# Reading the interface of a minibinder for a Gemmataceae protein

Our target is a gamma-butyrobetaine hydroxylase-like N-terminal domain-containing protein from Gemmataceae: MATAASPTALRREGDGLRIDWADGASTFTAWRTLRKACPCAACTEDGKKPPDPFRVLTPQEAAAGPPAPTAMRPVGRYAYQIEWNDGHDTGIYPLELLRRLGEMTNSQ

Our starting design is a minibinder of 64 residues: SGPLYAALAQIIEEEEDEEEIRELLRLFQEAYPADDPEIVRDYRLAEELARRRGIDFRFKYRAG

Predicted complex (target, then binder):
Amino acid sequence: MATAASPTALRREGDGLRIDWADGASTFTAWRTLRKACPCAACTEDGKKPPDPFRVLTPQEAAAGPPAPTAMRPVGRYAYQIEWNDGHDTGIYPLELLRRLGEMTNSQ
Amino acid sequence: SGPLYAALAQIIEEEEDEEEIRELLRLFQEAYPADDPEIVRDYRLAEELARRRGIDFRFKYRAG
């Protein structure tokens, strides 16, 4: 039935996302790690290719500083969709992905 | 087996409304292309789970 603990709190902490989980764990993932790990089709495809120095950035991409979310929205009780300051908004992060990313980058 | 399947299985097992299940599965399908073997495997497992619940749903495989 339950396959992963549910979040009890999500909050911005410094340069990343802090999640408290129902099983008592607390995880932290830097925004840059979350942005790099975006699972959407476009980001997955880009990760398979060498960088393209001739790619034309959108004005928003060109002006963006370090990755930061502009919105986070739940997808039922199963995932979160994150919108980013570079205009990217197509990533859906399952709860287990969020948990795994936090555990990989932070042991607390 | 991974984070994607965990979410798909939870949707199929816990949502009561079959139309909501289909809509959520389609949303994930748009976000996760079926050209990675691990994604294809997760989709096959989710289709089998849905079939056991009497939910007729097929993911799209391969571009084209």
């Amino acid at each position: 039935m339950a396959t992963a603990a549910s979040p009890t709190a999500l909050r911005r902490e410094g340069d990343g996302l802090r999640i408290d989980w129902a099983d008592g764990a607390s995880t932290f993932t830097a925004w840059r790690t979350l942005r790099k790990a975006c699972p959407c089709a476009a980001c997955t495809e880009d990760g398979k290719k060498p960088p393209d120095p001739f790619r034309v950035l959108t004005p928003q991409e060109a002006a963006a500083g370090p990755p930061a979310p502009t919105a986070m929205r739940p997808v039922g009780r199963y995932a979160y969709q994150i919108e980013w300051n570079d205009g990217h908004d197509t990533g859906i992060y399952p709860l287990e992905l969020l948990r795994r990313l936090g555990e990989m980058t932070n042991s607390q | 087996s991974g984070p994607l399947y965990a979410a798909l299985a939870q949707i199929i097992e816990e949502e009561e409304d079959e139309e909501e299940i289909r809509e959520l599965l389609r949303l994930f399908q748009e976000a996760y292309p079926a050209d990675d073997p691990e994604i294809v495997r997760d989709y096959r497992l989710a289709e089998e789970l849905a079939r056991r619940r009497g939910i007729d749903f097929r993911f799209k495989y391969r571009a084209g």

The site combines nonpolar and charged surfaces. The binder's first helix runs from target P94 and the helical residues E96, L97 and R100 across to target R77 and Y78. Its second helix lies against target Y78, A79 and I92, and the loop that follows reaches target P39 and A41.

All the structures and binding changes here come from computational prediction, and none has been measured. Each mutant is built on the best design so far, which we call the baseline, and is compared with it.

## E13->P

What verdict describes the predicted effect of E13->P on binding? Decline.

Binder E13, late in the first helix, only grazes target M1, so there is little direct contact to lose. Yet the proline mutant has no reliable placement on the target. Proline lacks the backbone NH that a helical hydrogen bond needs, so it may distort the stretch that presents binder E14 and E15 to the target.

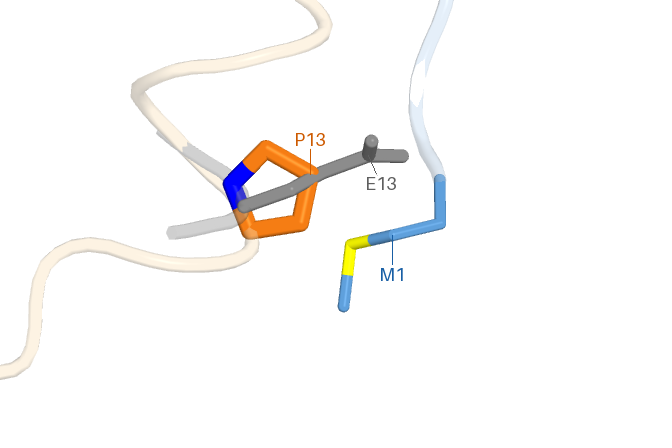
E13->P is laid onto the earlier design's pose near target M1, with the old side chain in gray, the new one in orange and the target in blue. Each close-up shows one of several predicted models, with close polar atoms joined by dashes; only those that persist from model to model count as bonds in the text.

## E15->V

Would E15->V make the binder better? Probably not; predicted binding is worse.

From the loop after the first helix, binder E15 forms a salt bridge with target R77 and a hydrogen bond to target Y78. Valine is short and nonpolar and can supply neither. Their loss is a plausible cause, although the mutant's position is too uncertain to show what valine does instead.

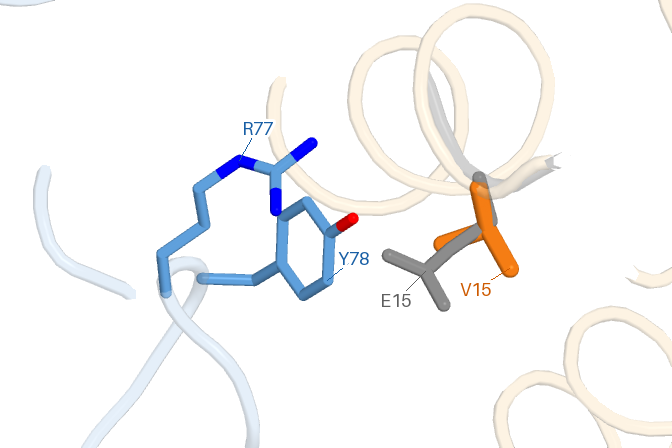
E15->V is laid onto the earlier design's pose beside target R77 and Y78.

## A31->F

Following A31->F, how does the binder compare with the baseline? It is predicted to bind less well.

Binder A31, at the end of the second helix, rests against target I92. A larger nonpolar group can bury more surface, but only where there is room. With phenylalanine the complex has no well-defined arrangement, which suggests that the ring does not fit where the methyl group does.

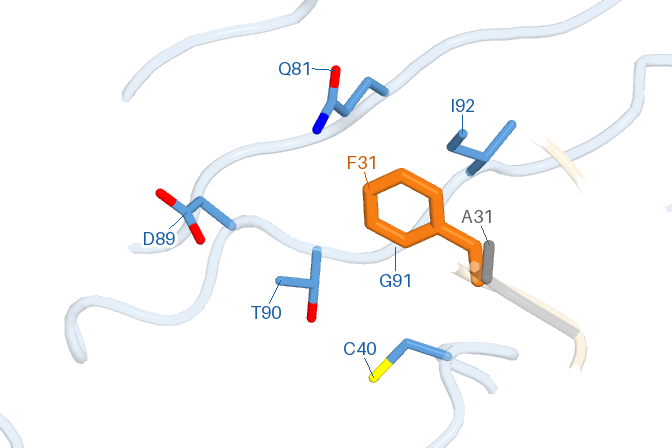
A31->F is laid onto the earlier design's pose among target C40, Q81, D89, T90, G91 and I92.

## L27->R and D36->S

Do L27->R and D36->S together affect binding? They seem to: predicted binding improves.

In the second helix, binder L27 lies against target I92. Arginine instead contacts target V75 and hydrogen-bonds to target Q81, a pairing that suits its hydrocarbon stem and polar tip. Binder position 36, in a loop, makes no lasting target contact as aspartate or serine. The contacts point toward arginine, but we cannot divide the credit between substitutions made together. Both enter the baseline.

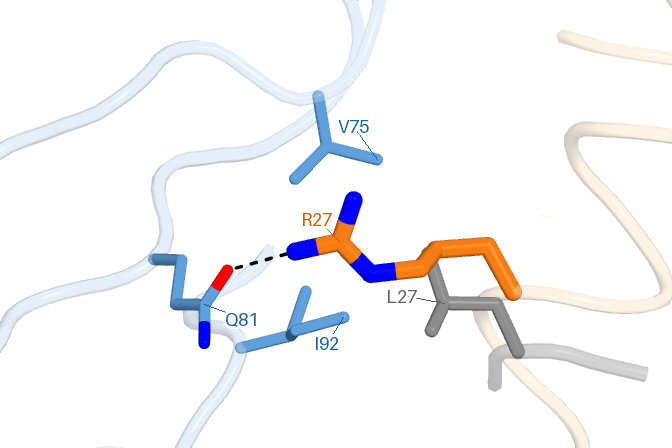
L27->R is shown with target V75, Q81 and I92.

## P3->I and Q10->A

What is the computed consequence of pairing P3->I with Q10->A? Decline.

Both positions lie in the binder's first helix. Isoleucine touches target P94, E96, L97 and R100 just as proline does, and alanine keeps glutamine's contact with target Y78. The contacts therefore do not explain the loss, and this pair alone cannot tell us which substitution is responsible.

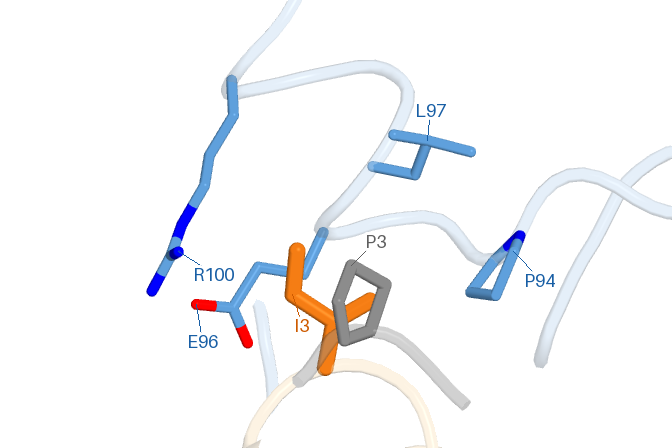
P3->I is shown with target P94, E96, L97 and R100.

## A31->M

Would A31->M improve the binder? Probably not; the modelled binding is far worse.

Methionine is unbranched and more flexible than phenylalanine, but still much larger than the alanine that sits against target I92. Once again the binder finds no convincing seat. We can infer that flexibility does not make up for extra volume here.

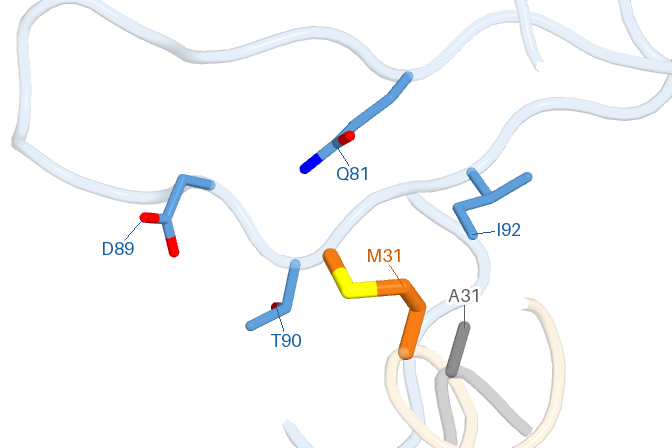
A31->M is shown with target Q81, D89, T90 and I92.

## R27->V

After R27->V, where does the binder stand against the baseline? It is expected to bind more weakly.

Binder R27 leans on target V75 and hydrogen-bonds to target Q81. Valine only brushes target V75 and I92, and has no polar group for that bond. This single substitution supports a real role for arginine, probably through its reach and its tip, though valine's lower preference for helices may also matter.

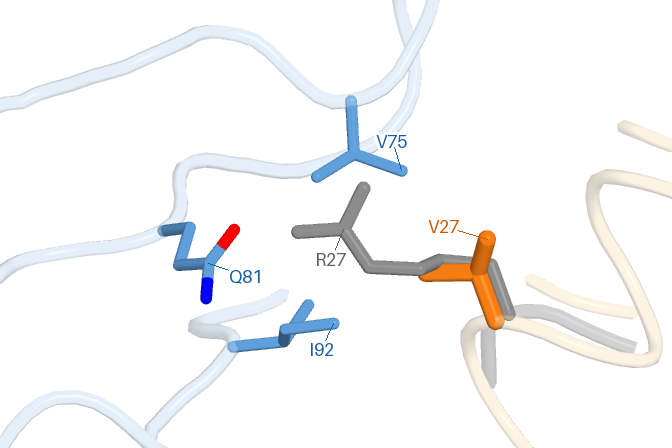
R27->V is shown with target V75, Q81 and I92.

## P3->W and E15->P

Does combining P3->W with E15->P change binding? It seems to: predicted binding weakens greatly.

Tryptophan puts a bulky ring system where compact binder P3 meets target P94, E96, L97 and R100. Proline at binder position 15 removes the carboxylate that engages target R77 and Y78, and constrains the loop. Either could do harm, and with no dependable pose we cannot separate their effects.

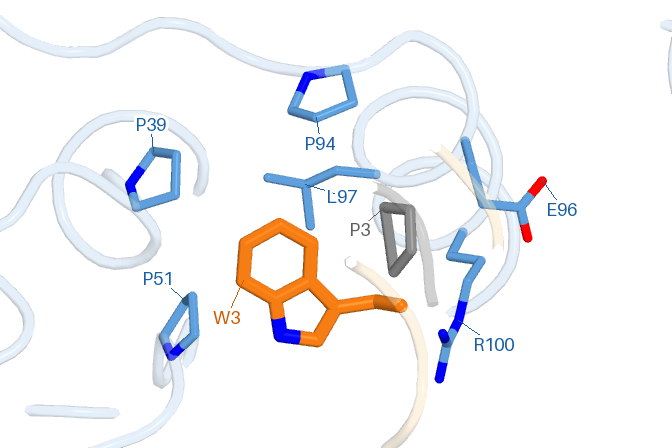
P3->W is shown with target P39, P51, P94, E96, L97 and R100.

## R27->D

How would you sum up the predicted effect of R27->D? A steep decline.

Aspartate lacks both the long stem that arginine lays against target V75 and the hydrogen-bond donors it offers target Q81. It also reverses the charge and is a poor helix former. Any of these may contribute, since the mutant cannot be placed on the target with confidence.

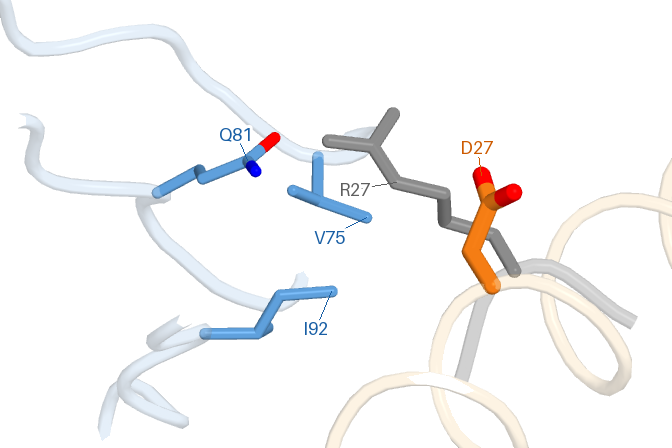
R27->D is shown with target V75, Q81 and I92.

## Y43->F

Would Y43->F make for a better binder? Probably, yes; computed binding improves.

Binder position 43 is in the third helix, and neither residue keeps steady contact with the target, so the interface offers no direct explanation. Removing the hydroxyl while keeping the ring might help the binder's own packing, but that is conjecture. F43 joins R27 and S36 in the baseline.

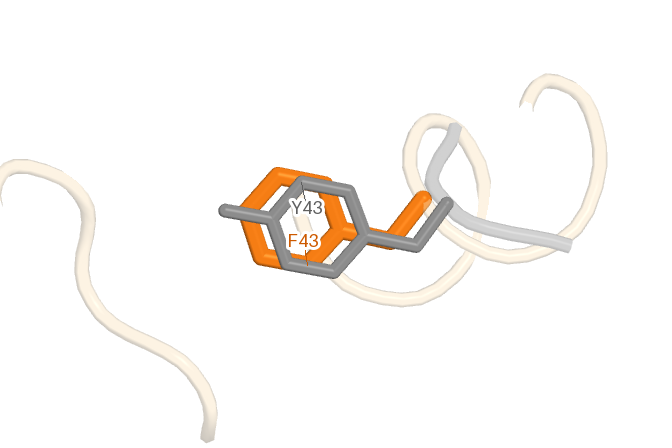
Y43->F is shown with no target residue close enough to be drawn.

## P3->I

With P3->I alone, how does the binder compare with the baseline? It is predicted to bind worse.

Isoleucine again keeps proline's partners, target P94, E96, L97 and R100. Elsewhere, however, binder F28 loses its contact with target A79. Perhaps proline's rigid ring, at the start of the first helix, helps set how the whole binder lies on the site. Notice that a residue can keep its neighbours while contact slips on another helix.

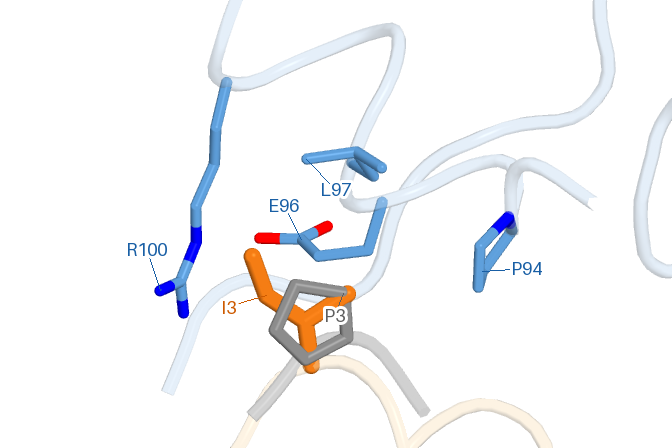
P3->I is shown beside target P94, E96, L97 and R100.

## Y32->M

Does Y32->M make a difference to binding? It seems to: modelled binding weakens sharply.

Binder Y32, in the loop after the second helix, sits against target P39 and hydrogen-bonds to the backbone of target I92. Methionine keeps the contact with P39 but loses the bond. Nonpolar contact alone appears insufficient, although we cannot separate the value of tyrosine's hydroxyl from that of its rigid ring.

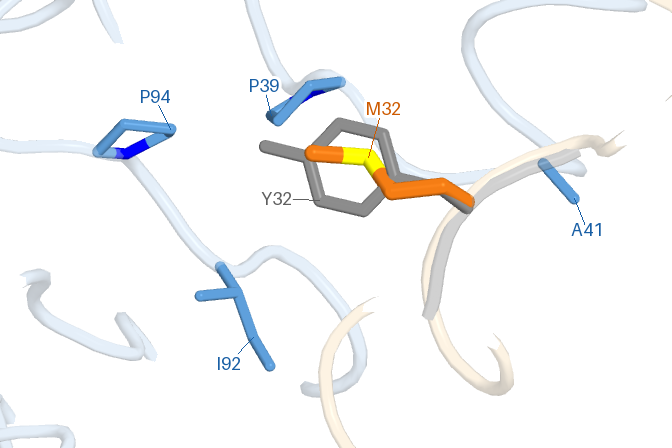
Y32->M is shown with target P39, A41, I92 and P94.

## I11->W and R27->Y

What, briefly, is the expected consequence of I11->W with R27->Y? A large decline.

In the baseline, binder I11 in the first helix meets target Y78, while binder R27 touches target V75 and I92 and bonds to Q81. With both replaced by aromatic residues, no trustworthy pose emerges. Crowding is a reasonable guess, but we cannot assign it to either position.

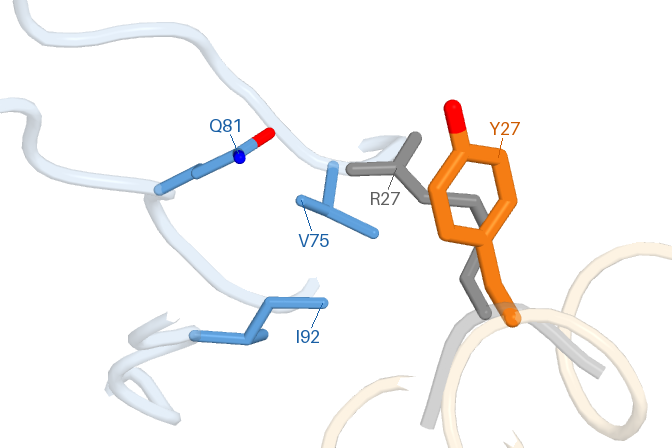
R27->Y is laid onto the earlier design's pose near target V75, Q81 and I92.

## Q10->A

Would Q10->A alone make the binder better? Probably not; predicted binding looks about the same.

Both glutamine and alanine contact target Y78, so the amide seems to add little. This also suggests that P3->I, unfavorable by itself, accounts for the decline when the two are paired. The baseline keeps Q10.

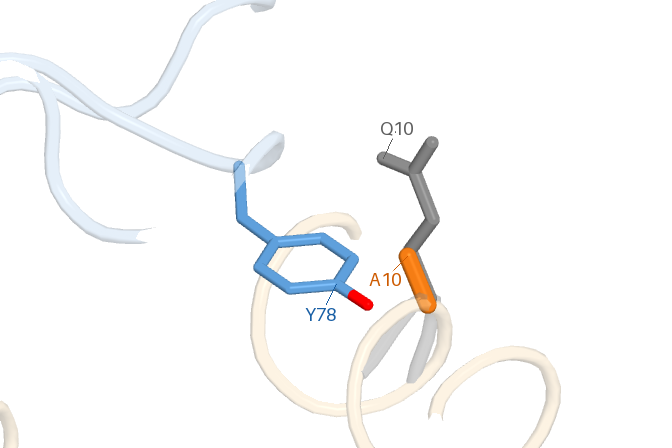
Q10->A is shown with target Y78.

## P3->S and R27->Y

Following P3->S and R27->Y, how does the binder fare against the baseline? It is predicted to bind far worse.

Serine keeps contact with target P94, E96 and L97 and adds a hydrogen bond to the L97 backbone, but loses target R100. Tyrosine preserves arginine's contacts with target V75 and I92, and even the bond to target Q81. Meanwhile, binder L24 loses touch with target V75. The lost packing may matter, but neither substitution is isolated. An added hydrogen bond is evidently no guarantee of a better prediction.

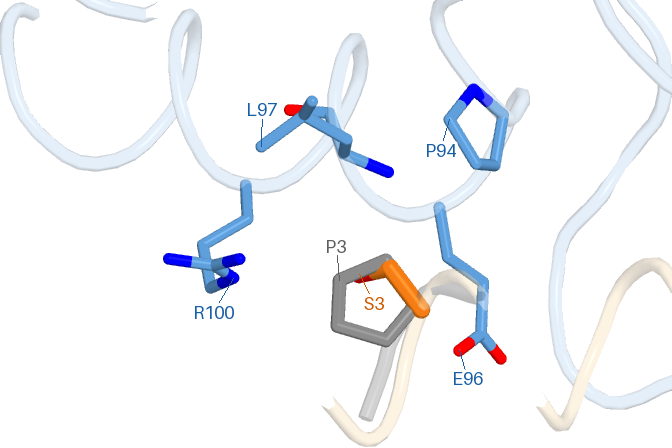
P3->S is shown with target P94, E96, L97 and R100.

## A31->L

Does A31->L affect how the binder holds the target? It seems to: computed binding becomes much weaker.

In this baseline, binder A31 touches target I92 and also forms a backbone-to-backbone hydrogen bond with target A41, which requires the chains to approach closely. Leucine, like phenylalanine and methionine, leaves the binder's placement unresolved. The simplest inference is that all three are too large for the gap.

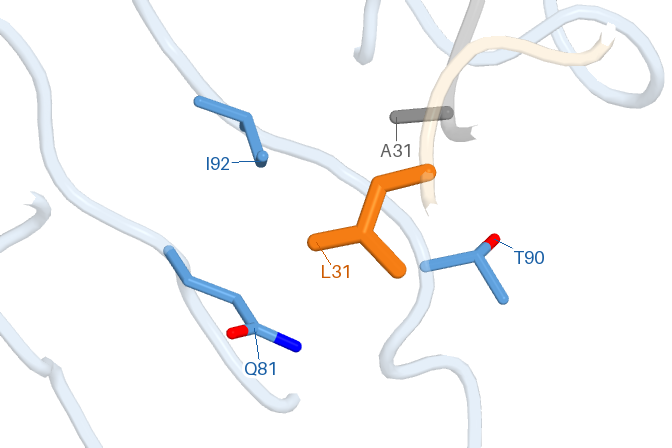
A31->L is shown with target Q81, T90 and I92.

## D35->R

Which verdict captures the predicted effect of D35->R? Improvement.

Binder D35, in the loop after the second helix, has no stable partner on the target. Arginine lies against target D46 and forms a salt bridge with it. Other contacts appear too: binder P33 meets target D46 and G47, and binder R62 makes its own salt bridge to D46. Replacing a negative charge with a positive one plausibly lets this acidic target loop settle against the binder. R35 is kept.

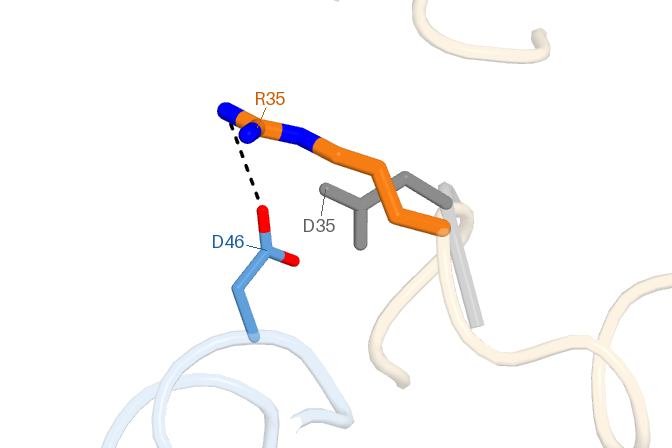
D35->R is shown with target D46.

## The resulting design

The overall best design carries L27->R, D35->R, D36->S and Y43->F. It is predicted to bind far better than the start, and its interface is modelled with confidence.

Its sequence is: SGPLYAALAQIIEEEEDEEEIRELLRRFQEAYPARSPEIVRDFRLAEELARRRGIDFRFKYRAG

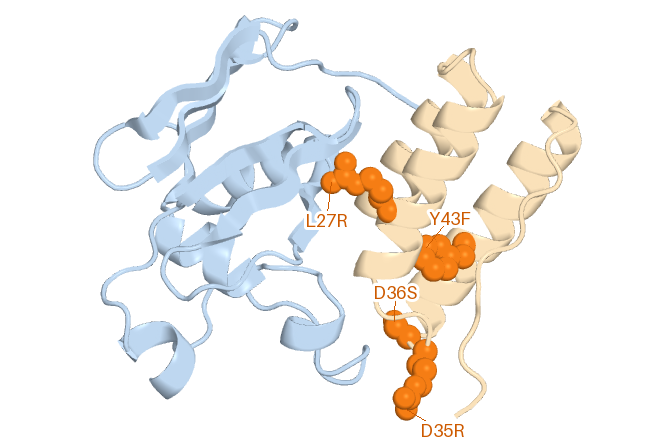
The whole final complex is shown with the target in pale blue, the binder in pale orange and the side chains that differ from the start as orange spheres.

## What this target wants from a binder

Along the binder's first helix and the adjoining loop, the predictions favor proline at position 3, against target P94, E96, L97 and R100, and glutamate at 15, facing target R77 and Y78. Binder I11 and L24 provide nonpolar contact with target Y78, and binder F28 with target A79 and I92, though none is varied alone. Binder position 10 accepts glutamine or alanine.

Further along the binder, they favor a long side chain with a hydrogen-bonding tip at 27, with arginine the best supported, to span target V75 and Q81. They favor small alanine at 31, where the backbones meet, tyrosine at 32 to bond with the backbone of target I92, and positively charged arginine at 35 beside target D46. Away from the interface, phenylalanine is preferred to tyrosine at binder position 43, for reasons the contacts do not reveal.

The binder changes to avoid, on these predictions, are bulk at 31, short or acidic side chains at 27, loss of the polar contacts at 15 and 32, replacement of P3, and proline within the first helix at 13.